Mutating a minibinder against a hemerythrin-like protein

The starting design is a helical minibinder of 85 residues, set against a mostly helical surface of a hemerythrin-like domain-containing protein from Neisseriaceae. All structures and binding outcomes here are computed, not measured.

Target sequence: MSFIQWTLDLATGFDDIDEQHQQLINCINKFYDADQTKDRDLIAKALQELIDCTTDHFHKEEQMLEEAGYHLLEQHKKVHLNFLSRMATYQNRFENGDDIGEELLNLLEGWLFRHIRINDHGYVEPVKKAGIR

Starting binder: QSFYLHSGNYSEKETIEIMSMMFSELMKLKKEVLKMRKIDRKLGLRLEKQYDKQFDEFYEFSSNNEISPEIKELALIYLYEIMTQ

Folding the sequences together gives this model.
Amino acid sequence: MSFIQWTLDLATGFDDIDEQHQQLINCINKFYDADQTKDRDLIAKALQELIDCTTDHFHKEEQMLEEAGYHLLEQHKKVHLNFLSRMATYQNRFENGDDIGEELLNLLEGWLFRHIRINDHGYVEPVKKAGIR
Amino acid sequence: QSFYLHSGNYSEKETIEIMSMMFSELMKLKKEVLKMRKIDRKLGLRLEKQYDKQFDEFYEFSSNNEISPEIKELALIYLYEIMTQ
Repeated sequence: MSFIQWTLDLATGFDDIDEQHQQLINCINKFYDADQTKDRDLIAKALQELIDCTTDHFHKEEQMLEEAGYHLLEQHKKVHLNFLSRMATYQNRFENGDDIGEELLNLLEGWLFRHIRINDHGYVEPVKKAGIR
Repeated sequence: QSFYLHSGNYSEKETIEIMSMMFSELMKLKKEVLKMRKIDRKLGLRLEKQYDKQFDEFYEFSSNNEISPEIKELALIYLYEIMTQ
């Protein structure tokens, strides 16, 4: 059973974004699986893949919002930066020997649903009006 | 008992005032969470759960008001600010 499941209420209606969100969920579930093994090499690898997946998605999403002239783009970038900064802090703690799985998984689950349902759904109508998709 | 969840419909002006109060309280609680995580990790985590509950109450309140584009915009701006911390 996956840690996080894709649900239709998460869909923004932008095919590329929705695919990227599903890939992000997949990366989170891979981290969950790795954390359950307690194998530090597997955890490190899954964590780096998750950070890379998140970074790539944020960059692509921000490019779409910039092209659309989204009026809250700078605020959206700040939310993305804050989340990446928190993930980097957890990666550093992990490298220093800490067990970060429970805390990071709680952050990921809580943040993901709020970000998608609030921030990303908040840009849907403005971006559509700008002619994207 | 949450003041923000009990009553029926609010005027547009009342909704704005309530949202401003809830936002201010959330920002204050967020600052306490960040401060306490540095001093007492266990207490910081408990305060963070309280913050999460109040965040959800704010979101529920602001989502249940189908008043105007201006109210929706204000809610989104507040939510961006809270989530940036």

Binder helix 3 supplies most of the interface. Its Y80 lies against target L72, Q75, H76, V79 and N119 and hydrogen-bonds to target Y70 and H76, while its M83 meets target R114, H115 and N119. From binder helix 2, F55 and Y59 cover target I118, and D52 and D56 form salt bridges with target R114. Every mutation is made in the binder, starting from the best design so far, the current lead.

1. As a result of L79M, Y80L, T84A and Q85N, predicted affinity increases. Binder L80 gives up the tyrosine's hydrogen bonds but stays against target L72, Q75 and N119. Binder A84 adds target V79 to its contacts, binder M79 still meets target I118, and binder N85 only grazes target N82. Compact nonpolar side chains may suit this surface, though no single mutation can take the credit. All four are carried forward.

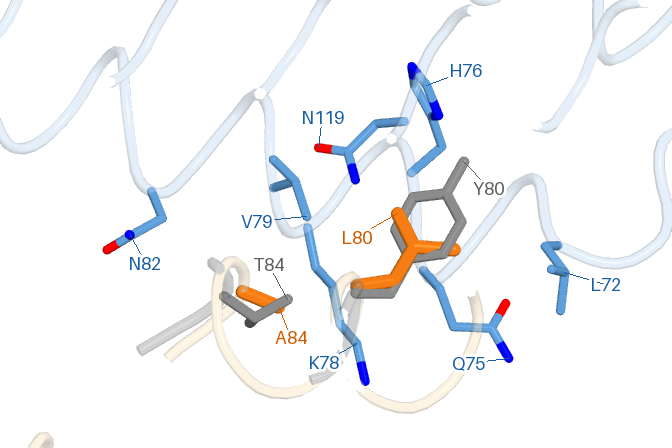
Y80L and T84A beside target L72, Q75, H76, K78, V79, N82 and N119, with old side chains gray, new ones orange and target residues blue. Only one of the repeated predictions is pictured each time, with dashes for its possible hydrogen bonds; the text goes by what most predictions agree on, which may be fewer bonds.

2. Combining D52Q, L76S, L80S and M83L seems to hurt predicted binding badly. The mutant cannot be placed reliably on the target. In the current lead, binder L76 and L80 both cover target L72, so two small polar serines probably strip away useful hydrophobic contact.

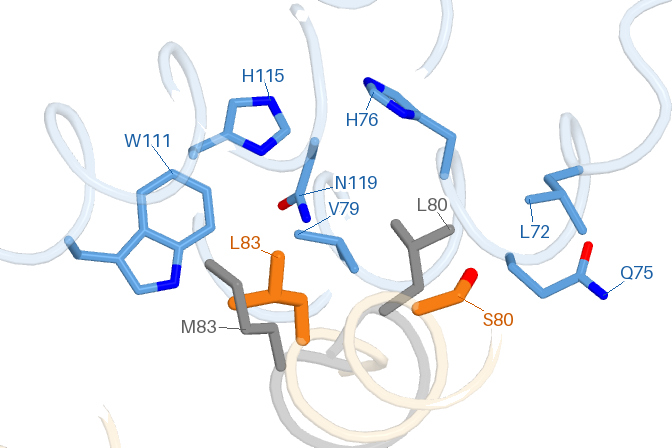
M83L and L80S overlaid on the earlier design's pose, near target L72, V79, W111, H115 and N119.

3. For R41M, L45H, D52F and F55D, the computed verdict is a severely impaired binder. No trustworthy pose emerges. The mutations remove the charges that pair with target E103 and R114, along with the ring lying on target I118, and any of these losses could contribute.

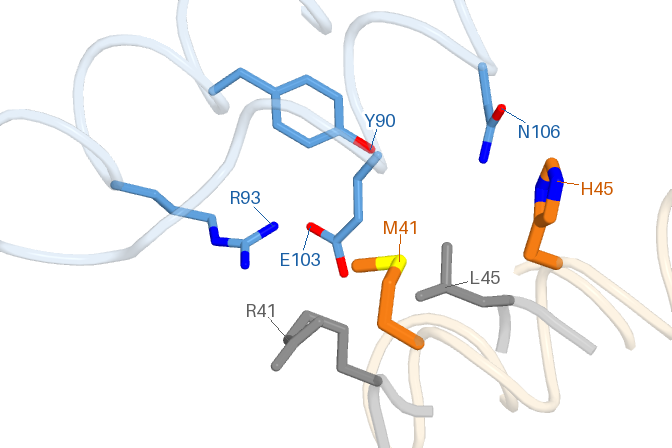
R41M and L45H with target Y90, R93, E103 and N106.

4. In this binder, R37Q, E48R, L76H and L80F sharply reduce predicted binding. Binder R48 replaces a salt bridge to target R86 with a positive charge near target R86 and R114. Binder H76 loses the leucine's hold on target L72, I118 and G122. Although binder F80 touches more of the target than leucine does, repulsion and lost packing plausibly outweigh any benefit.

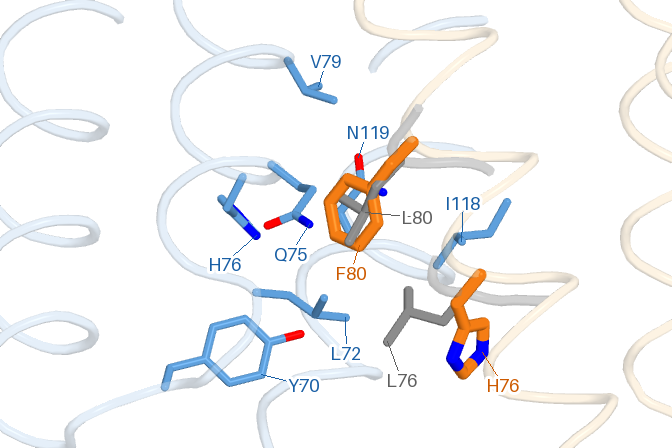
L80F and L76H with target L72, Q75, V79, I118 and N119.

5. Introducing L45V, E48N, F55D and M79Q yields a binder expected to grip less firmly than the current lead. Salt bridges to target R86 and E103 disappear. Binder D55 gains one with target R114 but no longer covers target I118, which now meets the polar binder Q79. The new ion pair apparently cannot repay these losses.

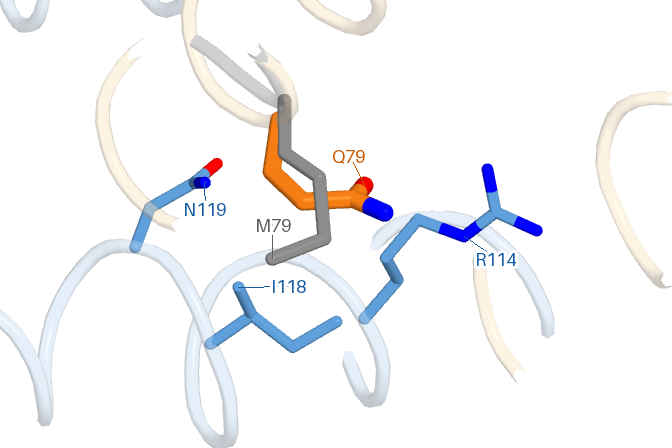
M79Q with target R114, I118 and N119.

6. The mutant carrying R41N, E48Y, D52E and A84F is predicted to bind far worse. Binder E52 keeps the salt bridge to target R114, and binder F84 touches target K78 and V79 as alanine does. The likelier cause is the loss of the bridges from binder positions 41 and 48 to target E103 and R86.

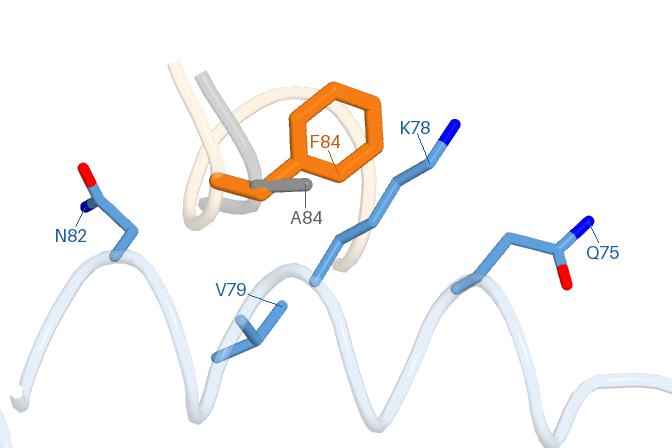
A84F with target Q75, K78, V79 and N82.

7. With R37S, F55L, D56I and L80I, modelled affinity decreases. Binder L55 retains the phenylalanine's partners, but binder I56 cannot form the salt bridge to target R114. Binder I80 trades target N119 for target H76, and binder M83 slips off target V79 and H115. Both the missing charge and the altered packing may matter.

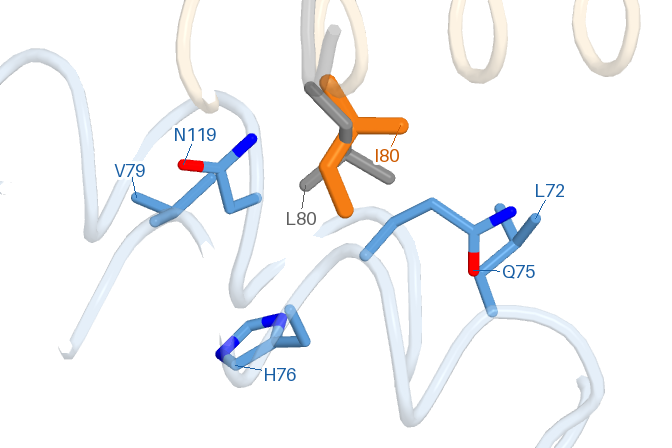
L80I with target L72, Q75, H76, V79 and N119.

8. Together, R37Q, L45R, Y59R and I77V seem to hurt predicted binding. Binder R45 gains a salt bridge to target E103, and binder V77 still touches target L72. Target I118, however, loses binder L76 and faces arginine in place of an aromatic ring, perhaps a poorer cover for a hydrophobic side chain.

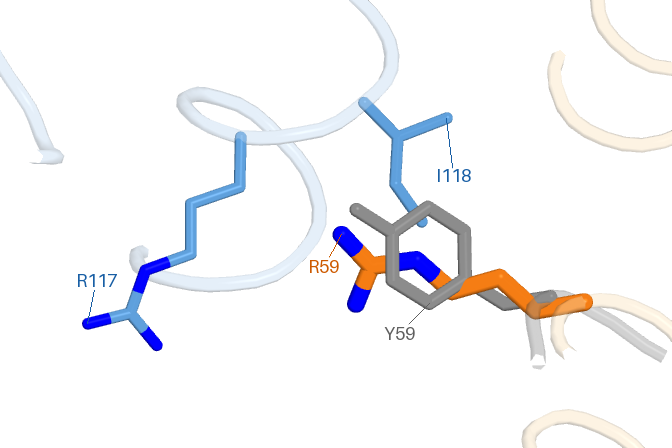
Y59R with target R117 and I118.

9. The computed verdict on S20N, S24K, D52N and I77K is an improved binder. Binder positions 20 and 24 make no lasting target contact before or after. Binder N52 rests on target R114 without the former salt bridge, and binder K77 still meets target L72, presumably through its hydrocarbon stem. These contacts do not explain the gain. All four mutations join the current lead.

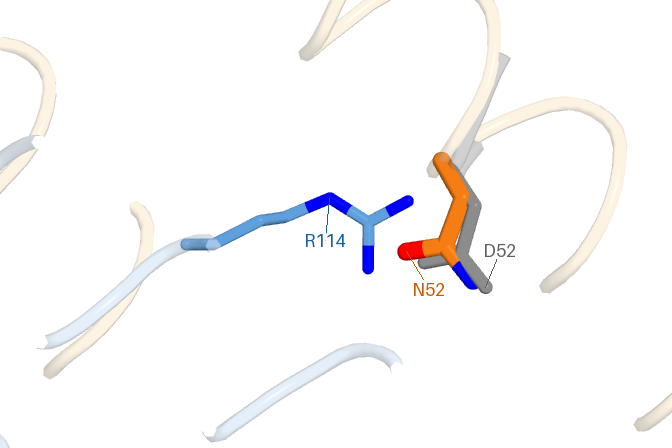
D52N with target R114.

10. In the new lead, N20D, K28A, K53R and L76I reduce predicted binding. Only the last mutation involves a steady contact: binder I76 keeps target G122 but loses target L72. Isoleucine branches closer to the backbone than leucine and may fit less well here, although the other mutations could also contribute.

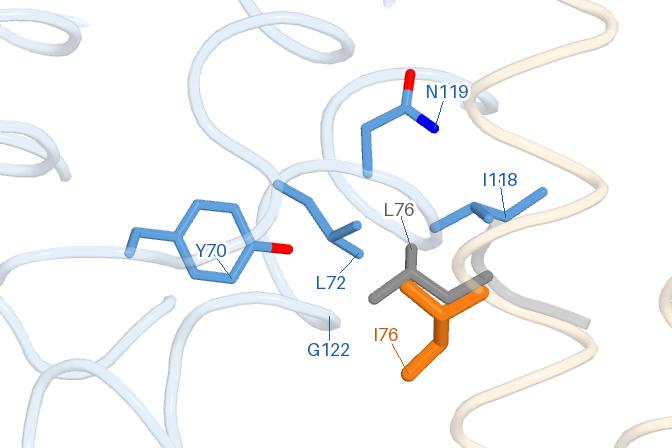
L76I with target Y70, L72, I118, N119 and G122.

11. R37D yields a binder expected to grip about as firmly as the current lead. It removes a positive charge near target R86, but the aspartate finds no stable partner, and binder M83 loses a backbone hydrogen bond to target N82. Relieving this repulsion seems to offer little, and the binder keeps R37.

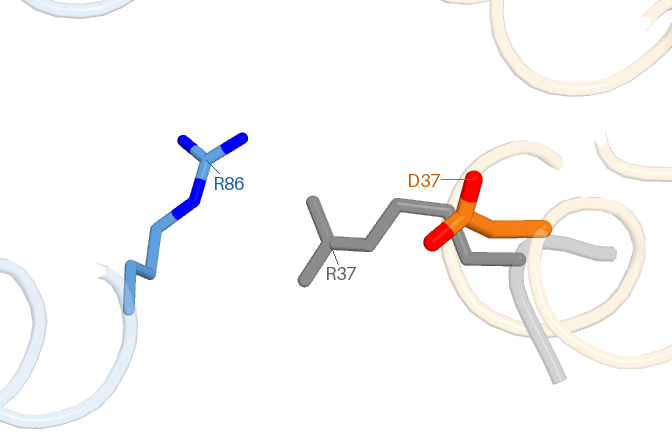
R37D with target R86.

12. The Y51A mutant probably binds better, according to the prediction. Neither tyrosine nor alanine at this helix 2 position contacts the target steadily, yet binder L80 now reaches target V79. Removing a bulky ring may let the helices settle differently, an indirect effect that the contacts cannot establish. Y51A is carried forward.

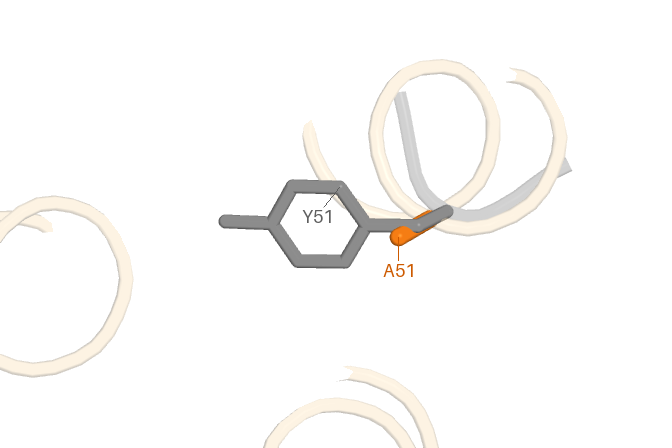
Y51A, with no target residue near enough to draw.

13. As a result of D56W, L76S, L80H and M83W, predicted affinity falls steeply. There is no dependable pose to inspect. The mutant gives up a charge paired with target R114 and both leucines covering target L72, and tryptophan may be too bulky for the methionine's place among target V79, H115 and N119.

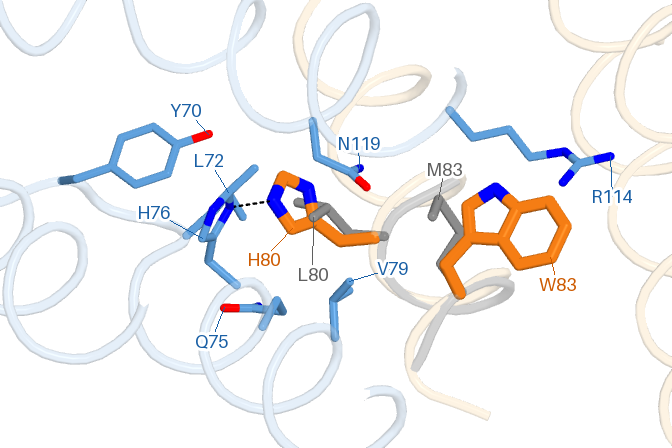
L80H and M83W with target L72, Q75, H76, V79, R114 and N119.

14. L80K alone seems to hurt predicted binding greatly. In the current lead, the leucine nestles among target L72, Q75, V79 and N119, whereas the mutant cannot be positioned with confidence. Lysine probably fails because it brings a charge into a partly hydrophobic site with no acidic partner.

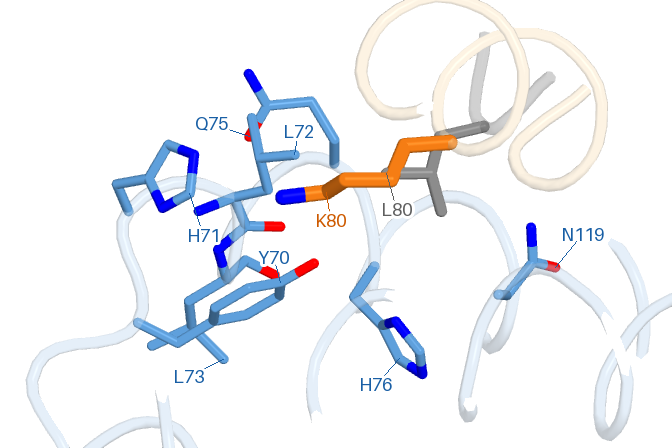
L80K overlaid on the earlier design's pose, near target Y70, L72, Q75, H76 and N119.

15. For H6I, the computed verdict is a roughly equivalent binder. This loop position has no persistent target contact with either side chain, which fits the lack of effect. The mutation is not kept.

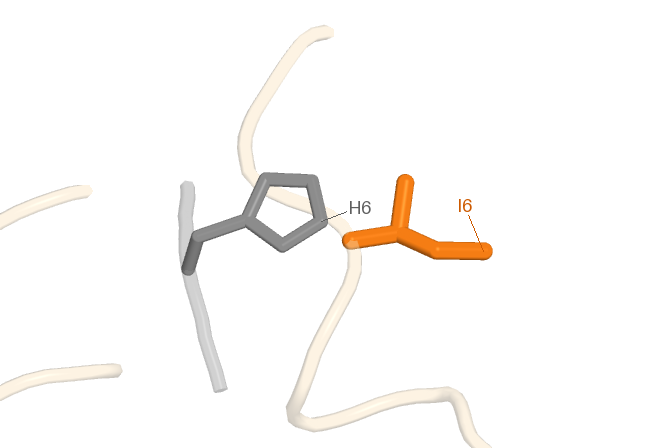
H6I, with the old binder overlaid on the new pose and no target residue near enough to draw.

16. In this binder, E73D leaves predicted binding essentially unaltered. Aspartate preserves the glutamate's hydrogen bond and packing with target H71, so either acid appears long enough. Binder L80 also picks up target H76, without evident benefit. The current lead stands.

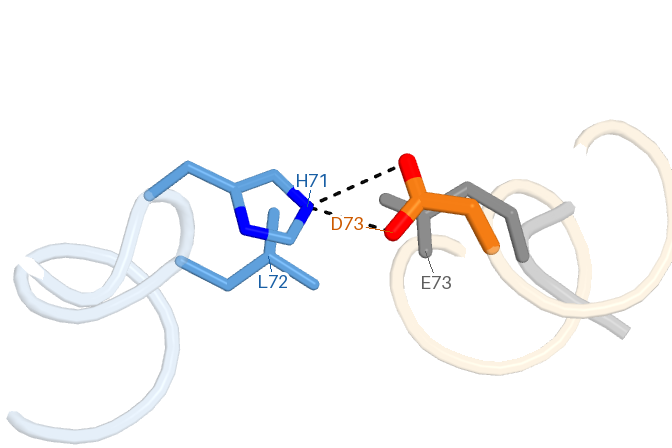
E73D with target H71 and L72.

The best design is mutant 12, which carries S20N, S24K, Y51A, D52N, I77K, L79M, Y80L, T84A and Q85N. It is predicted to bind far better than the starting design, and its interface is modelled with confidence.

Final binder: QSFYLHSGNYSEKETIEIMNMMFKELMKLKKEVLKMRKIDRKLGLRLEKQANKQFDEFYEFSSNNEISPEIKELALKYMLEIMAN

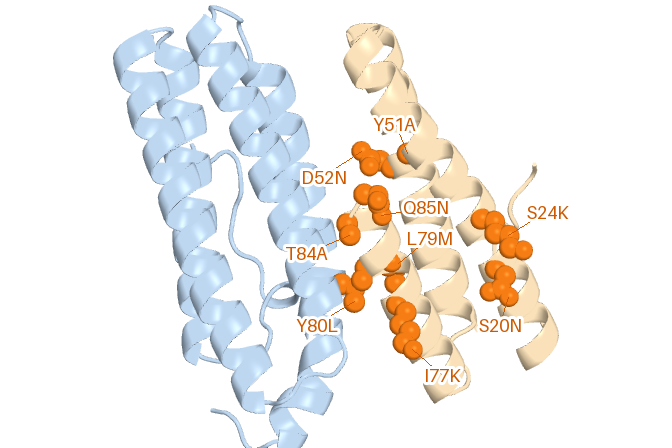
The final complex, with the target pale blue, the binder pale orange and side chains that differ from the start as orange spheres.

Against this target, the predictions favor a nonpolar face on binder helix 3, with L76, M79, L80, M83 and A84 covering the surface around target L72, V79, I118 and N119. The clearest evidence is at binder position 80, where swapping leucine for lysine alone is very damaging. Mutants with serine or histidine at binder positions 76 and 80 also fare poorly, though always alongside other mutations.

On binder helix 2, the predictions favor aromatic F55 and Y59 over target I118, together with complementary charges: binder R41 for target E103, binder E48 for target R86 and binder D56 for target R114. These preferences are inferred from combined mutations. A small alanine is preferred to tyrosine at binder position 51, while position 52 tolerates neutral asparagine and position 73 accepts either acid. The changes to avoid are polar or charged replacements for the two central leucines, a positive charge at binder position 48, and the loss of several salt bridges at once.